Engineer: The target is a bacterial DUF995 domain-containing protein: MIRKLFISNLLLLLAFGFTAAAQQRTVINSNYAKKKLLGRHMFSLQWISWKYFGRAYVRQKSGVLYLTGEQKGRGNDDYLKIDGVITEVNRYNFKFDGKVTTRVSHNNHGEPCVREGEMTFAITKRRKYWRLQQMQSPCGSETDYIDIYMRR

The starting binder is a nanobody: QVQLQESGGGLVQAGGSLRLSCTTSGRTDDVIVESWFRQAPGEEREFVGAIWVDTGFTDYADSVKGRFTISRDNAKNTFYLQMNSLKTEDTAVYYCAALVPDEDSEDFLTNYWGQGTQVTVSS

Backbone model:
């Protein structure tokens, strides 16, 4: 019994390790936008604060751009988190596949709200940030303004 | 840099109204939040209200909610503070401010300030 269990679990772990799909390479349609996107960014949900921002990071590994970030509220339990991959980079937008979580005390009864899957961040007009285009909260009636600011 | 100039201050009776203006110039494309602060003699500078430039979302100090309104005119690079139902405790020098991104600051944000305009509310 114990030997079968160990072999089965080991084979399962190895199968996942060996068969884990490689993340598809990020499609780069604008090298200029990629250069602006790599690195550290100011990151905000307007519901949390107008006085301070969080941080987001875009890093490249094996041809894939990974995006992670967080903004924490001060004096409360509010937060914004992002974690996933950039699948496509264009001159004025990028495509993201991953998770965006918001928690704002006066929204969704103070519970976390999760967006997961494909999303678009876009620059509109002459603004200096990429804004999440899926602005309508999936958990309520509010509009969420979630921004990744360009580095200066 | 961003330069700010307040106008519209003066003397007004309690219960009256007054509208302050703030004209912005310079690198105004970088401004993300426009705000008003006030300072009475011997007091710390106090937040009054703010507006997000891109969305029009506003926030106000509790002491002025329902009486004061911030608005902006994009064409004139000007934003306003409409003050209604004024009280003697609203007497202060009022400052406008413009908040811009600043990668070198701890909060990634810095304010530029006007020189201030006096508002005096008499009983």
């Amino acid at each position: 019994m114990i030997r079968k269990l160990f072999i089965s679990n080991l084979l399962l772990l190895l199968a996942f390790g060996f068969t884990a799909a490689a993340q598809q390479r990020t499609v780069i349609n604008s090298n200029y936008a990629k250069k602006k996107l790599l690195g550290r960014h100011m990151f905000s949900l307007q519901w949390i604060s107008w006085k301070y921002f969080g941080r987001a990071y875009v890093r490249q590994k094996s041809g894939v751009l990974y995006l992670t970030g967080e903004q924490k509220g001060r004096g409360n339990d509010d937060y914004l988190k992002i974690d996933g991959v950039i699948t496509e980079v264009n001159r004025y937008n990028f495509k993201f596949d991953g998770k965006v979580t918001t928690r704002v005390s006066h929204n969704n009864h103070g519970e976390p709200c999760v967006r997961e899957g494909e999303m678009t961040f876009a620059i509109t007009k002459r603004r200096k940030y990429w804004r999440l285009q899926q602005m309508q909260s999936p958990c309520g009636s509010e509009t969420d303004y979630i921004d990744i600011y360009m580095r200066r | 840099q961003v330069q700010l100039q307040e106008s519209g201050g003066g003397l007004v009776q309690a219960g009256g109204s007054l509208r302050l203006s703030c004209t912005t110039s310079g690198r105004t494309d970088d401004v993300i939040v426009e705000s008003w602060f006030r300072q009475a003699p011997g007091e710390e500078r106090e937040f009054v209200g703010a507006i997000w430039v891109d969305t029009g979302f506003t926030d106000y100090a509790d002491s002025v909610k329902g009486r004061f309104t911030i608005s902006r005119d994009n064409a004139k690079n000007t934003f306003y503070l409409q003050m209604n139902s004024l009280k003697t405790e609203d007497t202060a020098v009022y400052y406008c401010a413009a908040l811009v991104p600043d990668e070198d600051s701890e909060d990634f944000l810095t304010n530029y300030w006007g020189q201030g305009t006096q508002v005096t509310v008499s009983s």

Where do they meet?

Analyst: With each chain numbered sequentially, the target's loop residue Trp50 lies against binder Val33, Phe47, Ala50, Trp52 and Leu99. CDR2 also reaches target Gln46, Trp47, Tyr129 and Arg131, while CDR3 covers target Met42, Arg151 and Arg152. All structures and outcomes here come from computational predictions, with no laboratory measurement.

Engineer: Each trial is compared with the current lead, initially the starting design. What happens with D30S and W52L?

Analyst: Computed binding goes down sharply. Binder Asp30 in CDR1 forms a salt bridge with target Arg152, and Trp52 in CDR2 rests against target Gln46, Trp50 and Phe53. The variant has no reliable placement, and either the missing charge or the missing ring could be responsible.

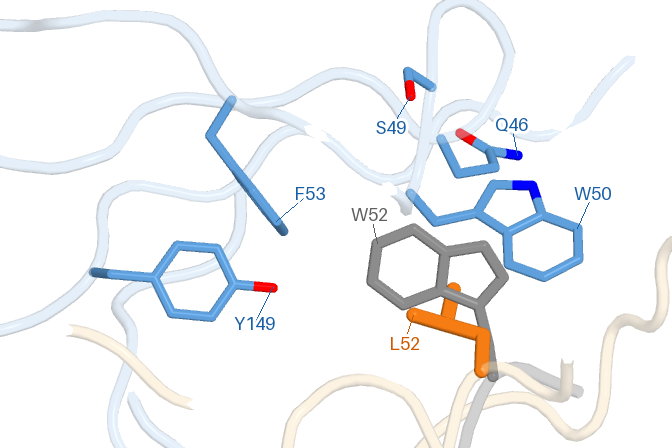
W52L, with the old side chain in gray, the new one in orange, and target residues including Gln46, Trp50 and Phe53 in blue. These views use one predicted model apiece and draw its polar contacts as dashes; the text follows the consensus of the predictions, so the two can differ.

Engineer: What about W52Y with D59M?

Analyst: The modelled interface is essentially unchanged, so neither mutation is kept. Binder Tyr52 still touches target Gln46 and Trp50, trading the Phe53 contact for a hydrogen bond to the Ser49 backbone. Further along CDR2, Met59 replaces a hydrogen bond to target Trp50 with packing, and binder Glu103 picks up target Met42. Tyrosine seems a workable substitute, though the two mutations could offset each other.

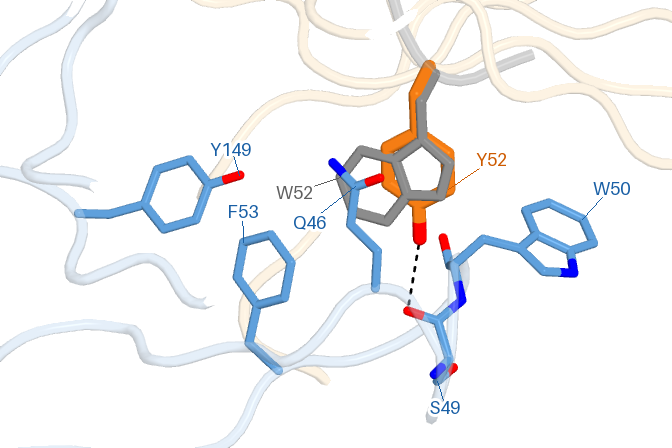
W52Y beside target Gln46, Ser49, Trp50 and Phe53.

Engineer: How does V33K fare?

Analyst: It is computed to be highly unfavorable. Binder Val33, in CDR1, is part of the nonpolar surface around target Trp50. Lysine yields no dependable pose, plausibly because a long, charged chain fits that surface poorly.

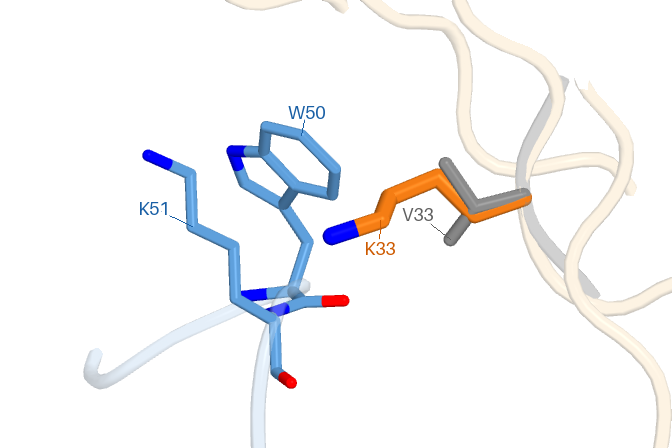
V33K overlaid on the earlier design's pose, near target Trp50 and Lys51.

Engineer: What do W52S and E103D do together?

Analyst: Computed binding goes down. Serine removes the large ring that meets target Gln46, Trp50 and Phe53. In CDR3, Glu103 lies along target Arg151 and hydrogen-bonds to the Arg152 backbone, and aspartate keeps its charge with a shorter reach. The variant's position is uncertain, so the loss cannot be traced to either mutation.

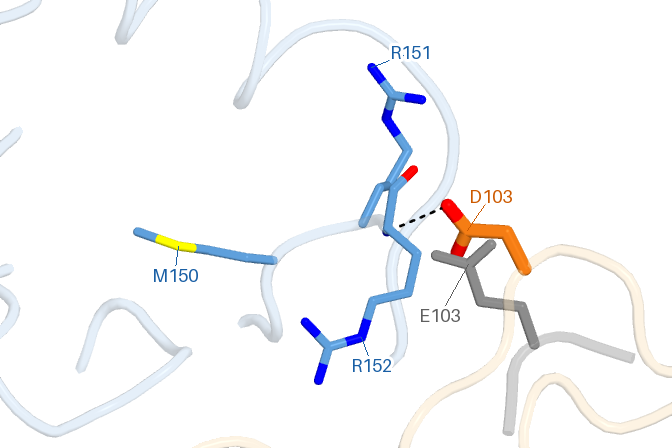
E103D next to target Met150, Arg151 and Arg152.

Engineer: And V33W?

Analyst: The modelled interface deteriorates severely. Valine's contact with target Trp50 gives way to an uncertain arrangement. Tryptophan is uncharged, so charge alone cannot explain both results at this position. It and lysine are each larger than valine, which suggests limited room.

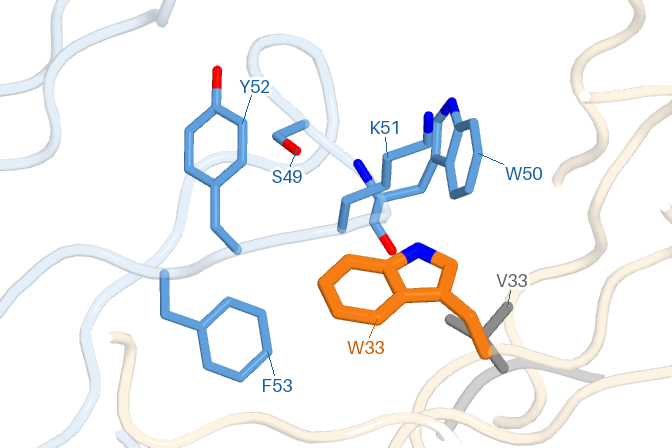
V33W among target Ser49, Trp50, Lys51, Tyr52 and Phe53.

Engineer: What is the effect of W52H?

Analyst: It is computed to be strongly unfavorable. This trial isolates binder Trp52, and with histidine there the nanobody has no settled place on the target. Histidine is aromatic, but smaller and more polar than tryptophan or tyrosine. Covering target Gln46 and Trp50 probably takes a larger, more hydrophobic ring.

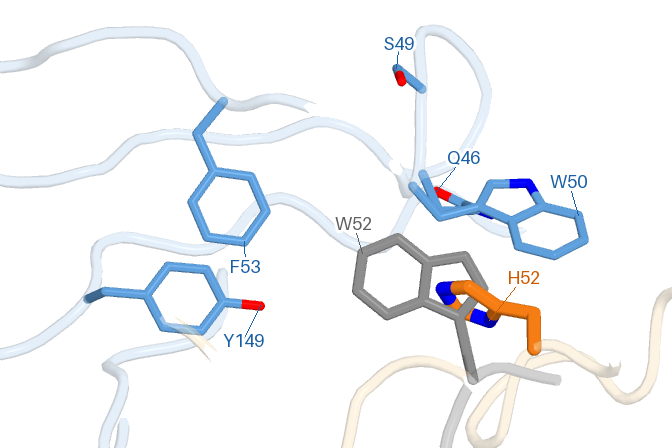
W52H facing target Gln46, Trp50 and Phe53.

Engineer: How about R27Y with D54N?

Analyst: Computed binding goes down steeply. Replacing Arg27 in CDR1 removes a positive charge close to target Arg152, which might be expected to help. Asp54 in CDR2, although near target Asp147, makes a salt bridge with target Arg131 and hydrogen bonds to Gln46 and Tyr129. Neutral asparagine cannot keep that bridge. This is a plausible cause, but two mutations and an unreliable pose leave it unproven.

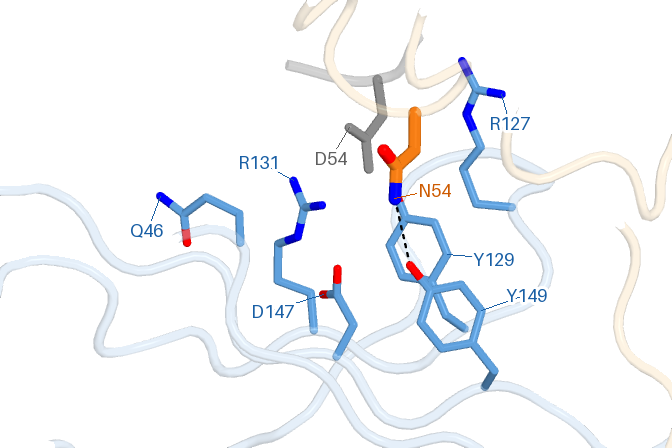
D54N surrounded by target Gln46, Tyr129, Arg131 and Asp147.

Engineer: What does F57L do?

Analyst: The modelled interface improves, and this variant becomes the current lead. Phe57 in CDR2 touches only target Trp47, whereas Leu57 keeps that contact and adds target Gln46. The smaller, branched side chain may fit this stretch of loop more closely than a rigid ring.

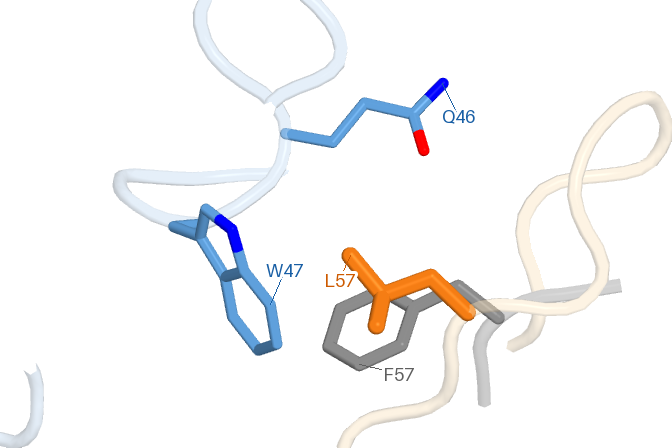
F57L alongside target Gln46 and Trp47.

Engineer: And T55D?

Analyst: It is computed to be very unfavorable. In the current lead, Thr55 of CDR2 hydrogen-bonds to target Gln46 and sits against both Gln46 and Tyr145. The aspartate variant cannot be placed with confidence. It gives up threonine's hydroxyl and methyl groups and puts a second negative charge beside binder Asp54, any of which could matter.

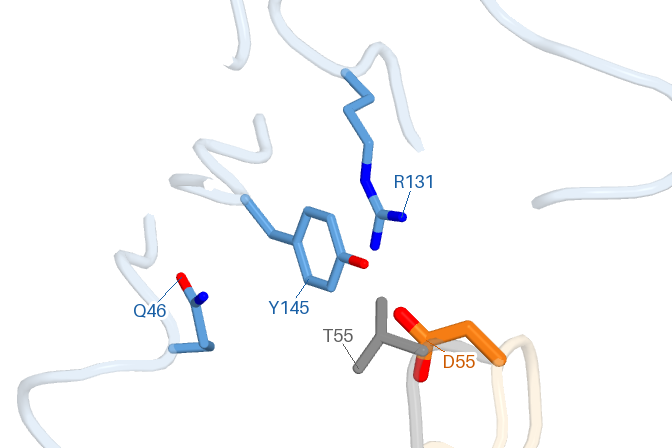
T55D near target Gln46, Arg131 and Tyr145.

Engineer: What happens with P101Y and E103Y in CDR3?

Analyst: Computed binding goes up, and both mutations join F57L in the current lead. Binder Pro101 contacts only target Met42, while Tyr101 also meets target Tyr149 and hydrogen-bonds to the Met150 backbone. Binder Tyr103 gives up glutamate's hydrogen bond to the target Arg152 backbone and lies against Arg151 and Arg152, as aromatic rings often do with arginine.

Elsewhere, binder Asp104 gains a salt bridge with target Arg152, and binder Leu109 reaches Met42. Binder Leu99 leaves target Trp50, and binder Asp107 loses its bridge to target Arg74. Fuller coverage of the target's C-terminal end may outweigh those losses, though neither mutation can be credited alone.

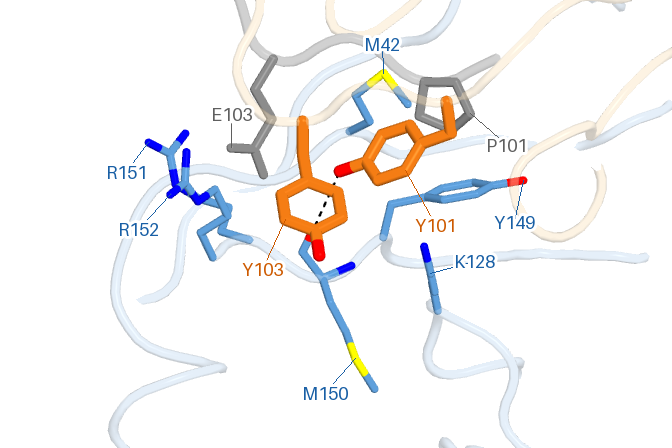
P101Y and E103Y with target Met42, Tyr149, Met150, Arg151 and Arg152.

Engineer: How does T55L fare?

Analyst: The modelled interface deteriorates greatly. Leucine is bulkier than threonine and cannot make its hydrogen bond to target Gln46, and no trustworthy pose emerges. Since a charged and a nonpolar replacement both fare badly, the space by target Gln46 and Tyr145 seems to suit a small side chain with a hydroxyl.

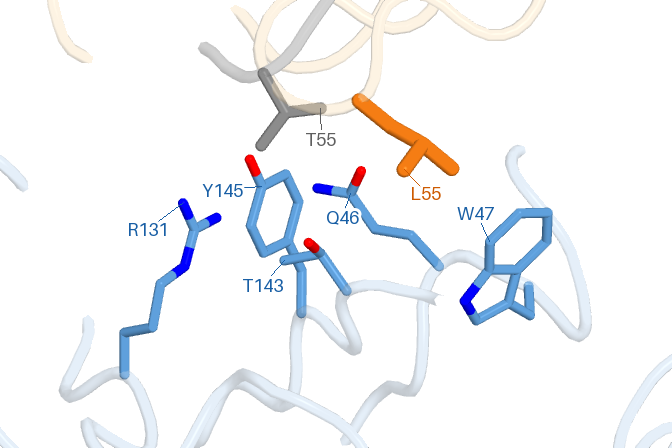
T55L beside target Gln46, Trp47, Thr143 and Tyr145.

Engineer: What about Y101H with F108L?

Analyst: The pair is computed to be favorable, and both enter the current lead. Binder His101 keeps tyrosine's contacts with target Met42 and Tyr149 and its hydrogen bond to the Met150 backbone. Phe108, also in CDR3, touches target Met42, but Leu108 has no consistent partner on the target. Binder Tyr103 also loses target Arg152. The contacts do not explain the gain, and either mutation could be behind it.

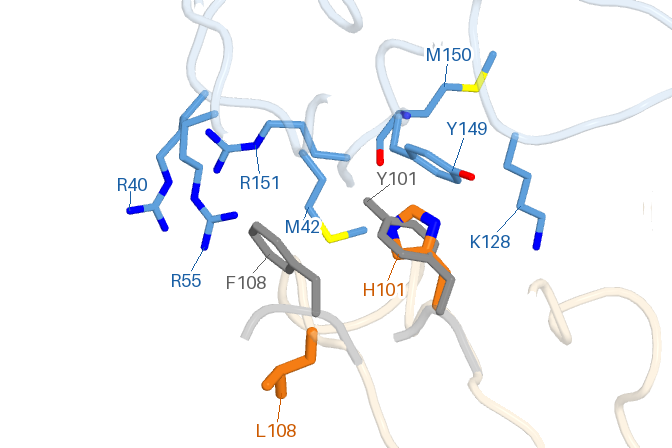
Y101H and F108L near target Met42, Arg55, Tyr149 and Met150.

Engineer: What do W52Q and T55Y do?

Analyst: Computed binding goes down by a wide margin. Glutamine removes the ring lying against target Gln46, Trp50 and Phe53, and tyrosine puts a large ring where threonine meets Gln46 and Tyr145. The new contacts are uncertain. Both positions are sensitive in single-mutation trials, so either could account for this.

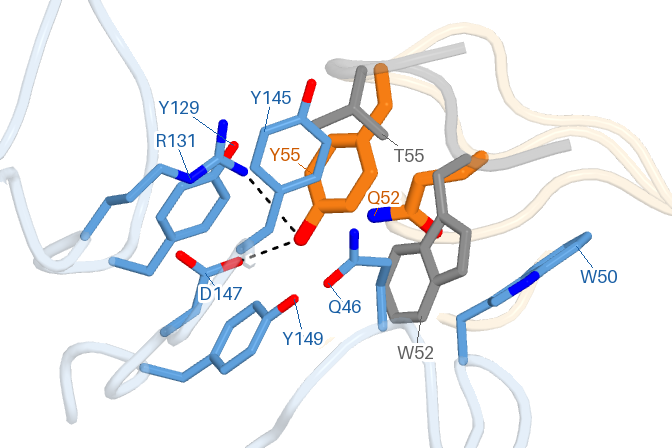
W52Q and T55Y among target Gln46, Trp50, Arg131 and Tyr145.

Engineer: And D59I?

Analyst: The modelled interface deteriorates. In the current lead, binder Asp59 rests against target Trp50. Ile59 does too, and binder Tyr103 even regains target Arg152, so the contacts offer no clear reason. Methionine here, paired with W52Y in the starting design, makes little difference, so neither trial argues for a more hydrophobic residue.

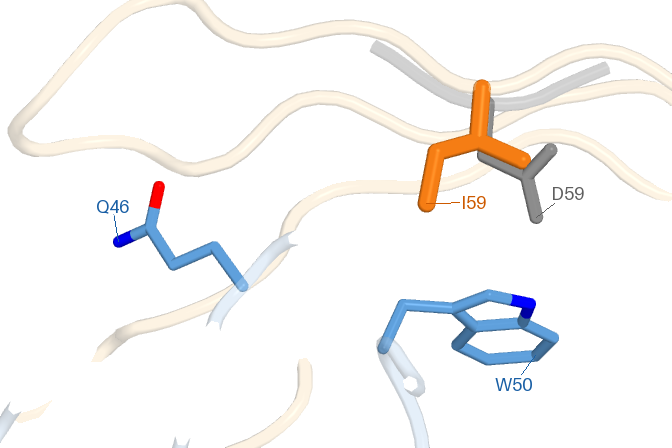
D59I with target Gln46 and Trp50.

Engineer: How about D54Y with D104Y?

Analyst: They are computed to be highly unfavorable. Binder Asp54 pairs with target Arg131 and hydrogen-bonds to Gln46 and Tyr129, while binder Asp104 pairs with target Arg152. Tyrosines add bulk and can form neither salt bridge, and the variant has no well-defined placement. This fits a need for those charges, without showing which matters more.

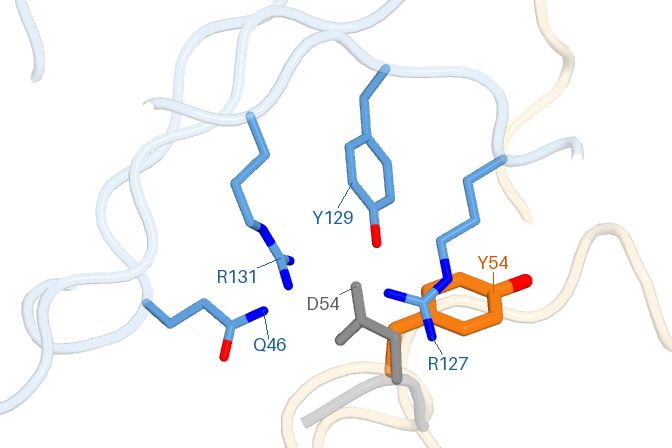
D54Y overlaid on the earlier design's pose, near target Gln46, Arg127, Tyr129 and Arg131.

Engineer: Which design ranks best overall?

Analyst: The one that differs from the start by F57L, P101H, E103Y and F108L: QVQLQESGGGLVQAGGSLRLSCTTSGRTDDVIVESWFRQAPGEEREFVGAIWVDTGLTDYADSVKGRFTISRDNAKNTFYLQMNSLKTEDTAVYYCAALVHDYDSEDLLTNYWGQGTQVTVSS

Its computed binding is far better than the starting design's, and its interface is predicted with moderate confidence.

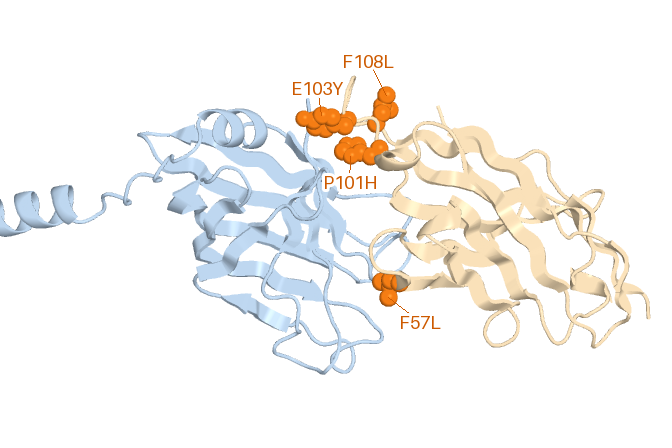
The final complex, with the target in pale blue, the binder in pale orange, and side chains that differ from the start as orange spheres.

Engineer: So what does this target want from a binder?

Analyst: The predictions favor a largely nonpolar cradle around target Trp50, built from binder Val33, Phe37, Phe47, Ala50 and Trp52, with Asp59 alongside. Position 33 appears to need a compact side chain, and 52 a large aromatic one. Around target Gln46, they favor binder Thr55 for its hydrogen bond, Leu57 for packing, and probably Asp54, which also pairs with target Arg131.

In CDR3, they favor a ring at 101 against target Met42 and Tyr149, tyrosine at 103 against target Arg151, aspartate at 104 opposite target Arg152, and leucine at 108. Those preferences, like the one for Asp54, rest on paired mutations. The predictions argue against long or bulky residues at 33, smaller side chains than tyrosine at 52, replacing Thr55, isoleucine at 59, and removing the acids that face target arginines.